# Designing a nanobody against a Devosia DUF4180 protein

The target is a DUF4180 domain-containing protein from Devosia.

Target sequence: MCELPPEGGLLGGELTGPDLIGEAYDADPDIIVVPVIRLAPGFLDLGTRIAGEVFQKMEQYGRRLVIQGDIATEVAASKALHDFVYETNRRGHHLFVPDHAGLIARLG

Starting nanobody, numbered sequentially along the chain: EVQLVESGGGLVQAGGSLRLSCAASGSISGAFAVGWYRQAPGKQRVVVASITIGGDTDYSNSVKGRFTISRDNAKNTVYLQMNSLKPEDTAVYYCWLMDPFYFDYWGQGTQVTVSS

Predicted complex (target, then binder):
């Protein structure tokens, strides 16, 4: 498992799935944790398909992606995002977690 | 592999209505989301409306109150009821599906032309 720092390229913008795997080169992790501050504008807007495309690429590369941080405001504003987050977490391969304690609870 | 086929497009006068249908070759009940995108001449393809596996709907601001998305899982069909059509609604409309593995599937598109 590799937890990315809050500084760096934005996922869904200049940072692609392959770039994400390259940034998390330590021990070639099977799980990459990305803080919400590293998400590009539009990532949490389902209509852009940015999140779906990123998760699809991570599926293809055999990696689990975890988005860590508080997205309650965005979820409250969009039923589509709410259901996307709920269904992603229900399936349990890729995850949205609110904080580090939530990360450990889902992966531990 | 899911195949999507749209129908119901055509020429309509401003203020009129059309109902688009999208027939899927497989079950849509397990899809993460289904929806409609449109592409106007010279523009990028953008979301119009979507409906999730949980049944929640979302609409672009430009169509809220005028368009209604629905689905019939038994018929593997997605619908878009378009009312109060405007010339700026003129576009090719694409049916879209995201499967549980986040893969996107697209129809070939159906032309909607709204005359003034």
């Amino acid at each position: 498992m590799c937890e990315l720092p809050p500084e760096g390229g934005l996922l869904g913008g200049e940072l692609t799935g392959p770039d994400l795997i390259g940034e998390a080169y330590d021990a070639d992790p099977d799980i990459i944790v990305v803080p919400v501050i590293r998400l590009a504008p539009g990532f949490l807007d389902l209509g852009t398909r940015i999140a779906g495309e990123v998760f699809q690429k991570m599926e293809q590369y055999g990696r689990r992606l975890v988005i860590q941080g508080d997205i309650a405001t965005e979820v409250a504003a969009s039923k589509a995002l709410h259901d996307f987050v709920y269904e992603t977490n229900r399936r349990g391969h890729h995850l949205f977690v609110p904080d580090h304690a939530g990360l450990i609870a889902r992966l531990g | 592999e899911v195949q999507l086929v749209e129908s119901g497009g055509g020429l309509v006068q401003a203020g009129g209505s059309l109902r688009l249908s999208c027939a899927a070759s497989g079950s849509i009940s397990g899809a993460f989301a289904v929806g409609w995108y449109r592409q106007a001449p010279g523009k990028q393809r953008v979301v119009v409306a979507s409906i999730t596996i949980g049944g929640d709907t979302d609409y672009s601001n430009s169509v809220k109150g005028r368009f209604t998305i629905s689905r019939d899982n038994a018929k593997n069909t997605v619908y878009l009821q378009m009312n109060s059509l405007k010339p700026e609604d003129t576009a090719v409309y694409y049916c879209w599906l995201m499967d549980p593995f986040y893969f996107d599937y697209w129809g070939q598109g159906t032309q909607v032309t709204v005359s003034s």

All structures and outcomes here are predictions, with each effect judged by comparing modelled interfaces rather than by experiment.

## Round 1: I53->R, P100->A, Y102->S, F103->V

In the binder's CDR2, I53 lies against target E87. In CDR3, P100's backbone hydrogen-bonds to target R91, Y102 nestles among G52, F55, Q56, F84 and H94 while hydrogen-bonding to T88, and F103 touches Q56 and Q60. What do these four changes do together?

Prediction: Computed binding goes down sharply, and no reliable pose emerges. Shrinking Y102 plausibly empties a pocket, but the changes cannot be judged separately.

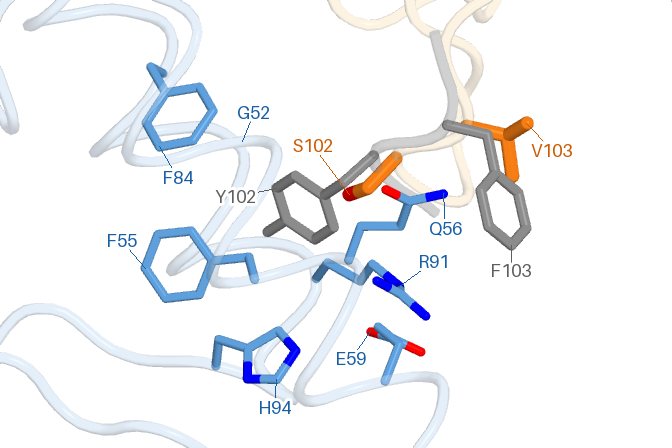
Y102->S and F103->V overlaid on the earlier pose near target F55, Q56 and F84, with old side chains gray, new ones orange and target residues blue. The close-ups each come from a single predicted structure, whose polar contacts are dashed; the text goes by what most predictions agree on, which may be fewer bonds.

## Round 2: S50->A, D56->K, P100->F, F101->W

In the binder's CDR2, S50 has no consistent target contact, while D56 touches K79 and D83. P100 and F101 in CDR3 both meet target R91. How does this combination compare with the start?

Prediction: It underperforms badly in silico, without a trustworthy pose. Bulkier CDR3 rings or a lysine beside target K79 could be responsible.

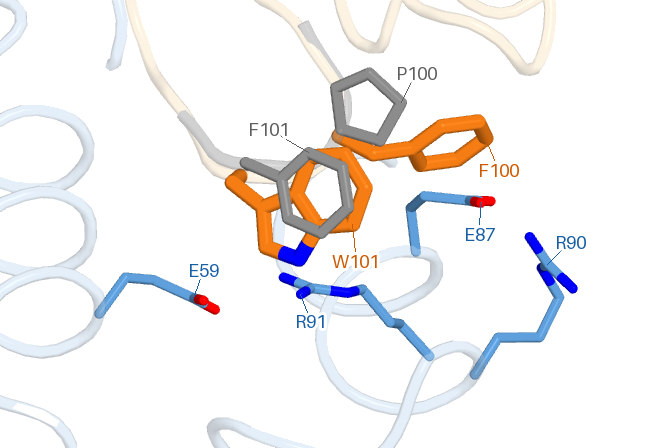
F101->W and P100->F overlaid on the earlier pose near target E59, E87, R90 and R91.

## Round 3: D56->R

Binder D56 sits against target K79 and close to the like charge of D83. What does reversing its charge do?

Prediction: Computed binding goes down steeply, and the model cannot place the binder with confidence. Arginine could in principle pair with D83, but it may be too long here or be repelled by K79.

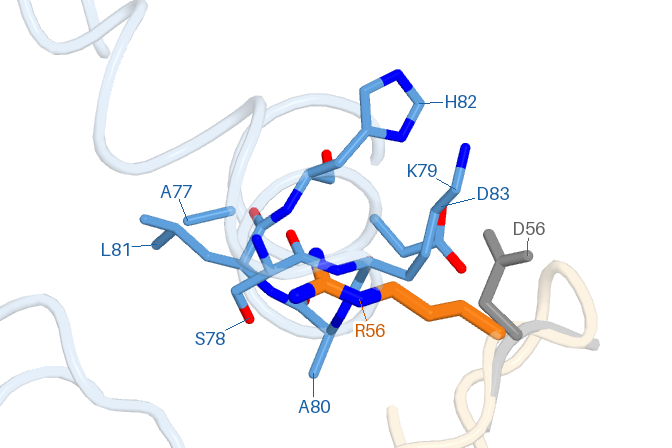
D56->R overlaid on the earlier pose near target K79, A80 and D83.

## Round 4: T52->I

Binder T52, in CDR2, rests on target A80 and D83 and hydrogen-bonds to the latter. How does isoleucine do in its place?

Prediction: The variant underperforms in silico, and its pose is uncertain. Isoleucine lacks a hydroxyl, so it probably leaves a greasy group against an unsatisfied carboxylate.

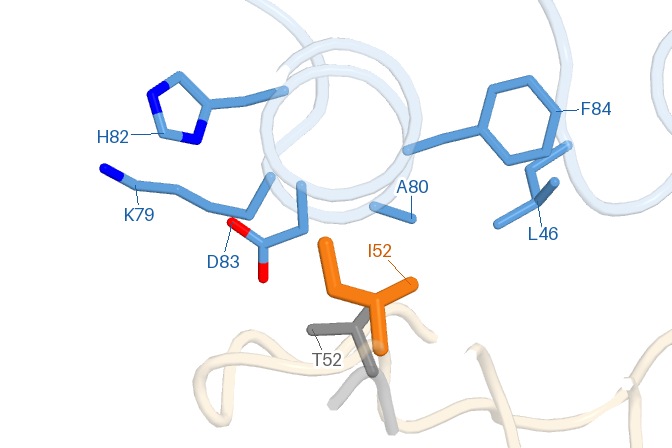
T52->I overlaid on the earlier pose near target A80, D83 and F84.

## Round 5: D56->N

Binder D56 still lies between target K79 and the acidic D83. What happens with a neutral amide of similar size?

Prediction: Computed binding goes up, making this the best design so far. N56 keeps both neighbours and adds a hydrogen bond to D83. The likely gain is a donor replacing a repelling charge, without arginine's length or positive charge.

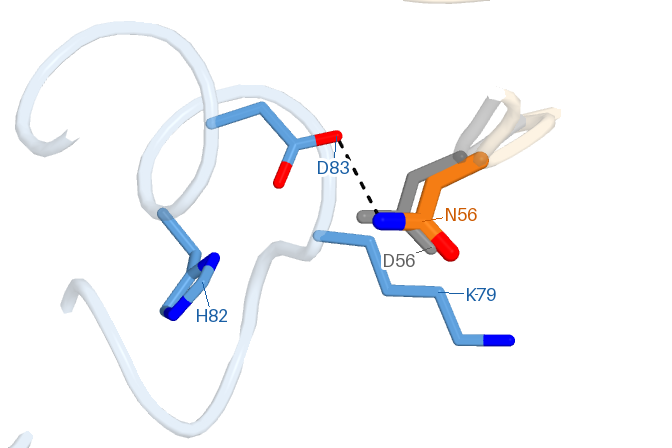
D56->N beside target K79, H82 and D83.

## Round 6: D104->S

In the binder's CDR3, D104 forms a salt bridge with target R49 but also lies near the acidic E53. What does removing its charge do?

Prediction: Against the N56 design, computed binding goes down heavily, and no dependable pose remains. The bridge to R49 apparently matters more than any repulsion from E53.

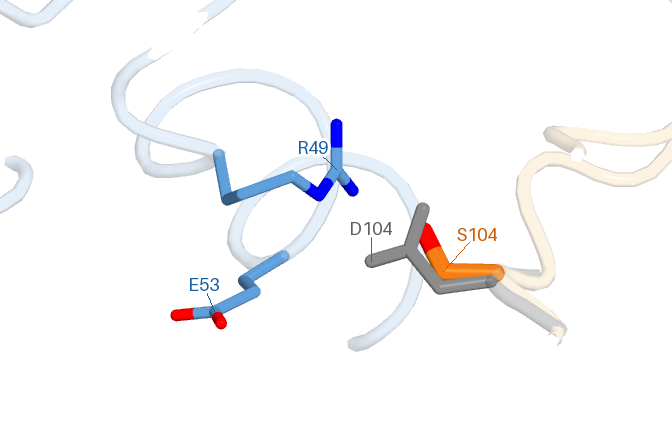
D104->S overlaid on the earlier pose near target R49 and E53.

## Round 7: Y102->L

Binder Y102 now contacts target F55, Q56, E59, F84 and H94 and hydrogen-bonds to T88. How does leucine fare there?

Prediction: It underperforms by a wide margin in silico, with no convincing pose. Leucine is hydrophobic, but it lacks the flat ring and hydroxyl that this pocket seems to need.

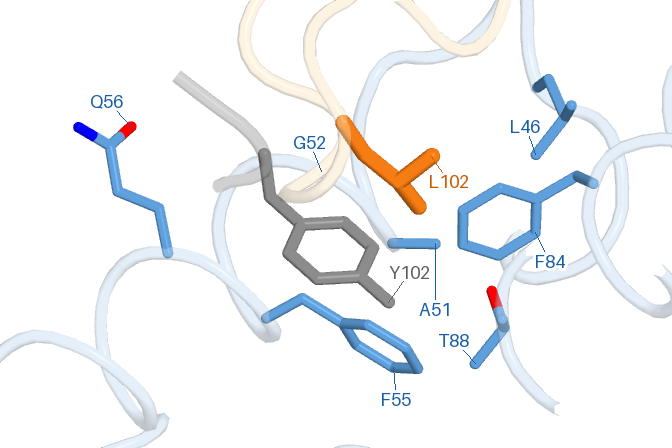
Y102->L near target G52, F55, Q56, F84 and T88.

## Round 8: M98->F

Binder M98, in CDR3, leans on target F84. What follows from putting an aromatic ring here?

Prediction: Computed binding goes down sharply, and the binder's placement becomes unreliable. Flexible methionine may fit a space that cannot take a rigid, wider ring.

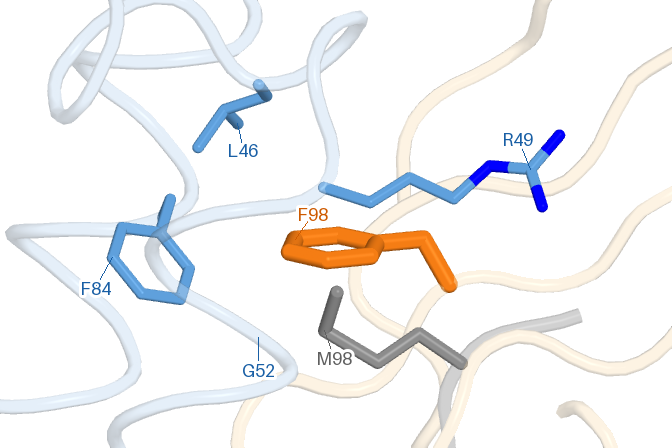
M98->F near target L46, R49, G52 and F84.

## Round 9: G54->R

Binder G54, in CDR2, only grazes target D83. What does a long, positive side chain do here?

Prediction: The variant outperforms the N56 design in silico and is carried forward. R54 lies against target D83 and Y86 and forms a salt bridge with D83. Unlike position 56, this spot seems to let arginine reach the helix's acidic face comfortably.

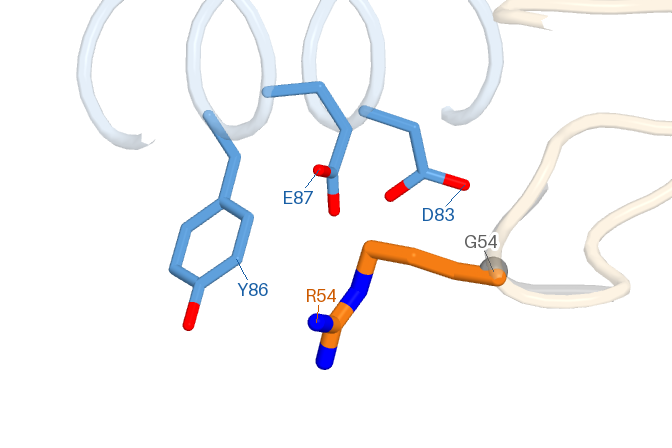
G54->R beside target D83, Y86 and E87.

## Round 10: F32->L

Binder F32, in CDR1, presses against target E87 and T88. What is the effect of a smaller hydrophobic residue?

Prediction: Computed binding goes up, and L32 joins the best design so far. It touches only E87. Elsewhere, binder D58 gains a hydrogen bond to the backbone of target A80, and F101 takes over from Y102 in contacting target E59. Less bulk may let the binder settle differently, though the local contacts alone do not explain the gain.

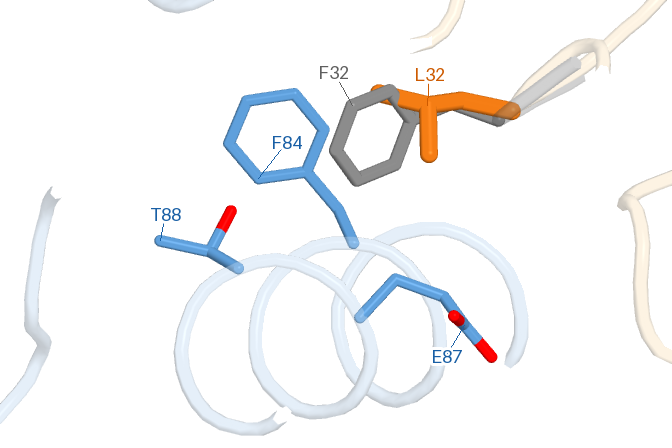
F32->L beside target F84, E87 and T88.

## Round 11: A33->I, N56->S, D58->E, F103->S

Binder A33, in CDR1, has no regular target contact. In CDR2, N56 touches target K79 and hydrogen-bonds to D83, and D58 bonds to the A80 backbone. F103 in CDR3 lies on target Q56 and Q60. How does changing all four turn out?

Prediction: This variant outperforms the best design so far in silico, and all four changes are kept. E58 hydrogen-bonds to target S78 and the backbones of K79 and A80, while S56 retains the bond to D83. I33 just brushes target A80, and S103 scarcely reaches Q56. Binder Y37 now also rests on target G47, and Y102 regains E59. Glutamate's longer reach may help, but no single change can be credited.

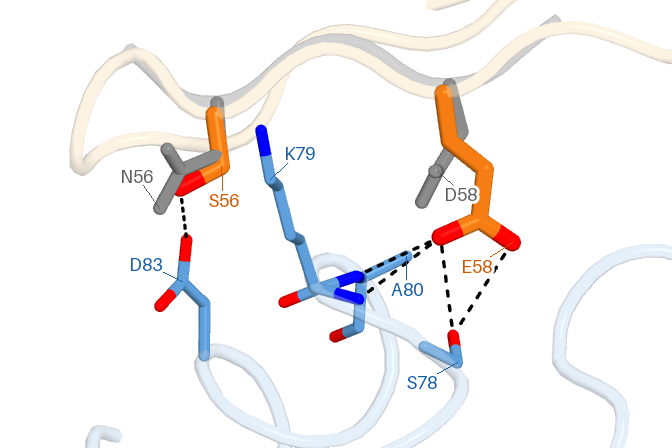
D58->E and N56->S beside target S78, K79, A80 and D83.

## Round 12: Y102->G

Binder Y102 still sits among target F55, Q56, E59, F84 and H94, bonded to T88. What if its side chain is removed?

Prediction: Computed binding goes down steeply, leaving no credible pose. Glycine presumably vacates the pocket and may also loosen CDR3.

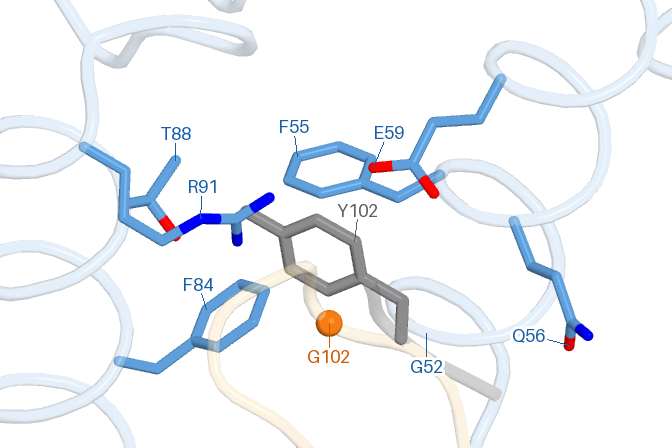
Y102->G near target F55, Q56, F84 and T88.

## Round 13: I53->N

Binder I53 rests its hydrophobic side chain against target E87. How does a polar amide compare?

Prediction: Computed binding stays about level, so I53 remains. N53 touches E87 and hydrogen-bonds to it, but binder R54 loses a salt bridge it had formed with that same glutamate. The two effects may cancel.

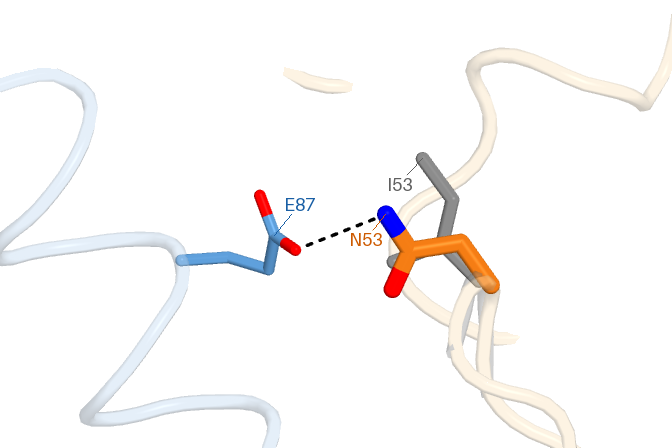
I53->N beside target E87.

## Round 14: Y102->W

Binder Y102 sets its ring against target F55 and F84 and its hydroxyl against T88. What does a larger aromatic do?

Prediction: It underperforms severely in silico. W102 keeps tyrosine's packing partners and adds target G52 and R91, but loses the T88 hydrogen bond. Binder P100 gains a backbone bond to R91, while L32 loses target E87, F101 loses E59, and E58 loses the K79 backbone. The bigger ring probably shifts the binder while failing to replace the hydroxyl.

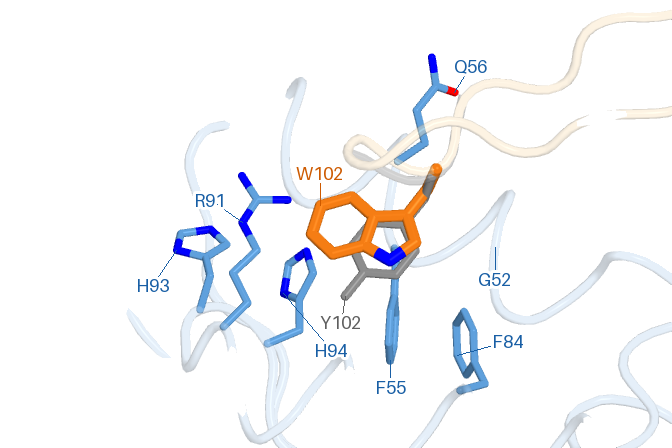
Y102->W among target F55, Q56, F84, R91 and H94.

## Round 15: S56->H

Binder S56 touches target K79 and hydrogen-bonds to D83. How does histidine do there?

Prediction: The two designs perform about equally in silico, and S56 stays. H56 keeps those contacts and also packs against D83. However, binder R54 loses its bridge to target E87 and E58 its bond to the K79 backbone, which may offset the added packing.

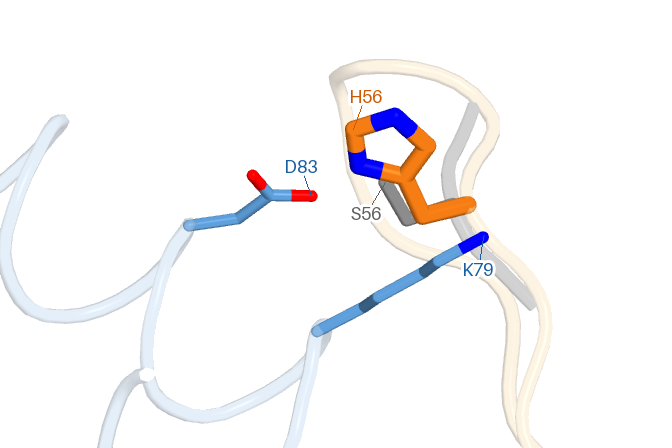
S56->H beside target K79 and D83.

## Round 16: Y102->M

Binder Y102 occupies the pocket lined by target F55, Q56, E59, F84 and H94, with its bond to T88. What happens with flexible methionine?

Prediction: Computed binding goes down sharply. M102 only skims target Q56, binder L32 picks up target F84, and binder Y37 no longer packs against target G47. Methionine seems unable to hold the pocket, consistent with a need for both ring and hydroxyl.

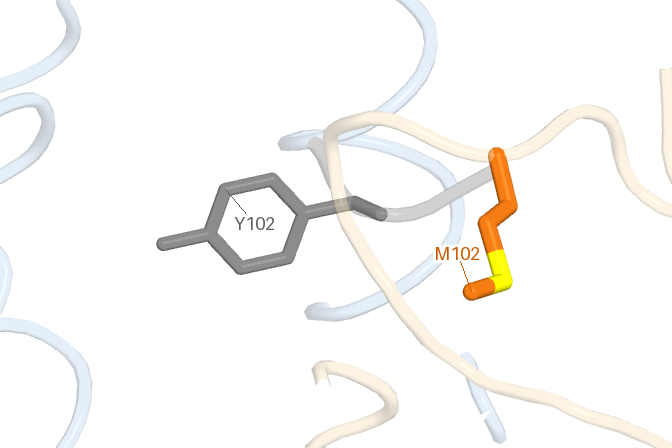
Y102->M, with the old binder overlaid on the new pose and no target residue close enough to draw.

## The best design and what the target favors

The best design comes from round 11: EVQLVESGGGLVQAGGSLRLSCAASGSISGALIVGWYRQAPGKQRVVVASITIRGSTEYSNSVKGRFTISRDNAKNTVYLQMNSLKPEDTAVYYCWLMDPFYSDYWGQGTQVTVSS

It carries F32->L, A33->I, G54->R, D56->S, D58->E and F103->S. It far outperforms the start in silico, and its interface is predicted with confidence.

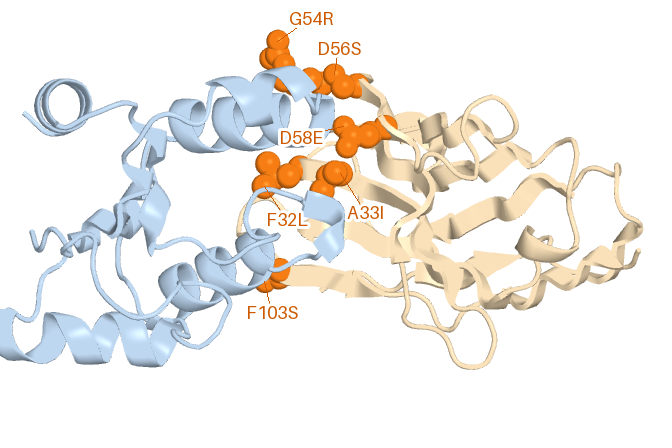
The final complex, with the target pale blue, the binder pale orange and side chains that differ from the start as orange spheres.

The predictions favor tyrosine at binder position 102, packed among target F55, Q56, F84 and H94 and hydrogen-bonded to T88. Leucine, glycine, tryptophan and methionine there each send computed binding far down. They also favor methionine over phenylalanine at 98, against target F84, and an acid at 104 to pair with target R49, which the binder's framework residues Y37 and W106 also contact.

Along the target's acidic helix, the predictions favor polar and positive partners in CDR2: threonine at 52, arginine at 54 bridging D83 and E87, and a neutral hydrogen-bonding residue at 56. Glutamate at 58 reaches target S78 and the neighbouring backbone, though its contribution was never isolated. Leucine is preferred to phenylalanine at 32, while 53 accepts isoleucine or asparagine.

In these models, the things to avoid are aspartate or arginine at binder position 56, losing the hydroxyl at 52 or the charge at 104, a bulky ring at 98, and replacing Y102.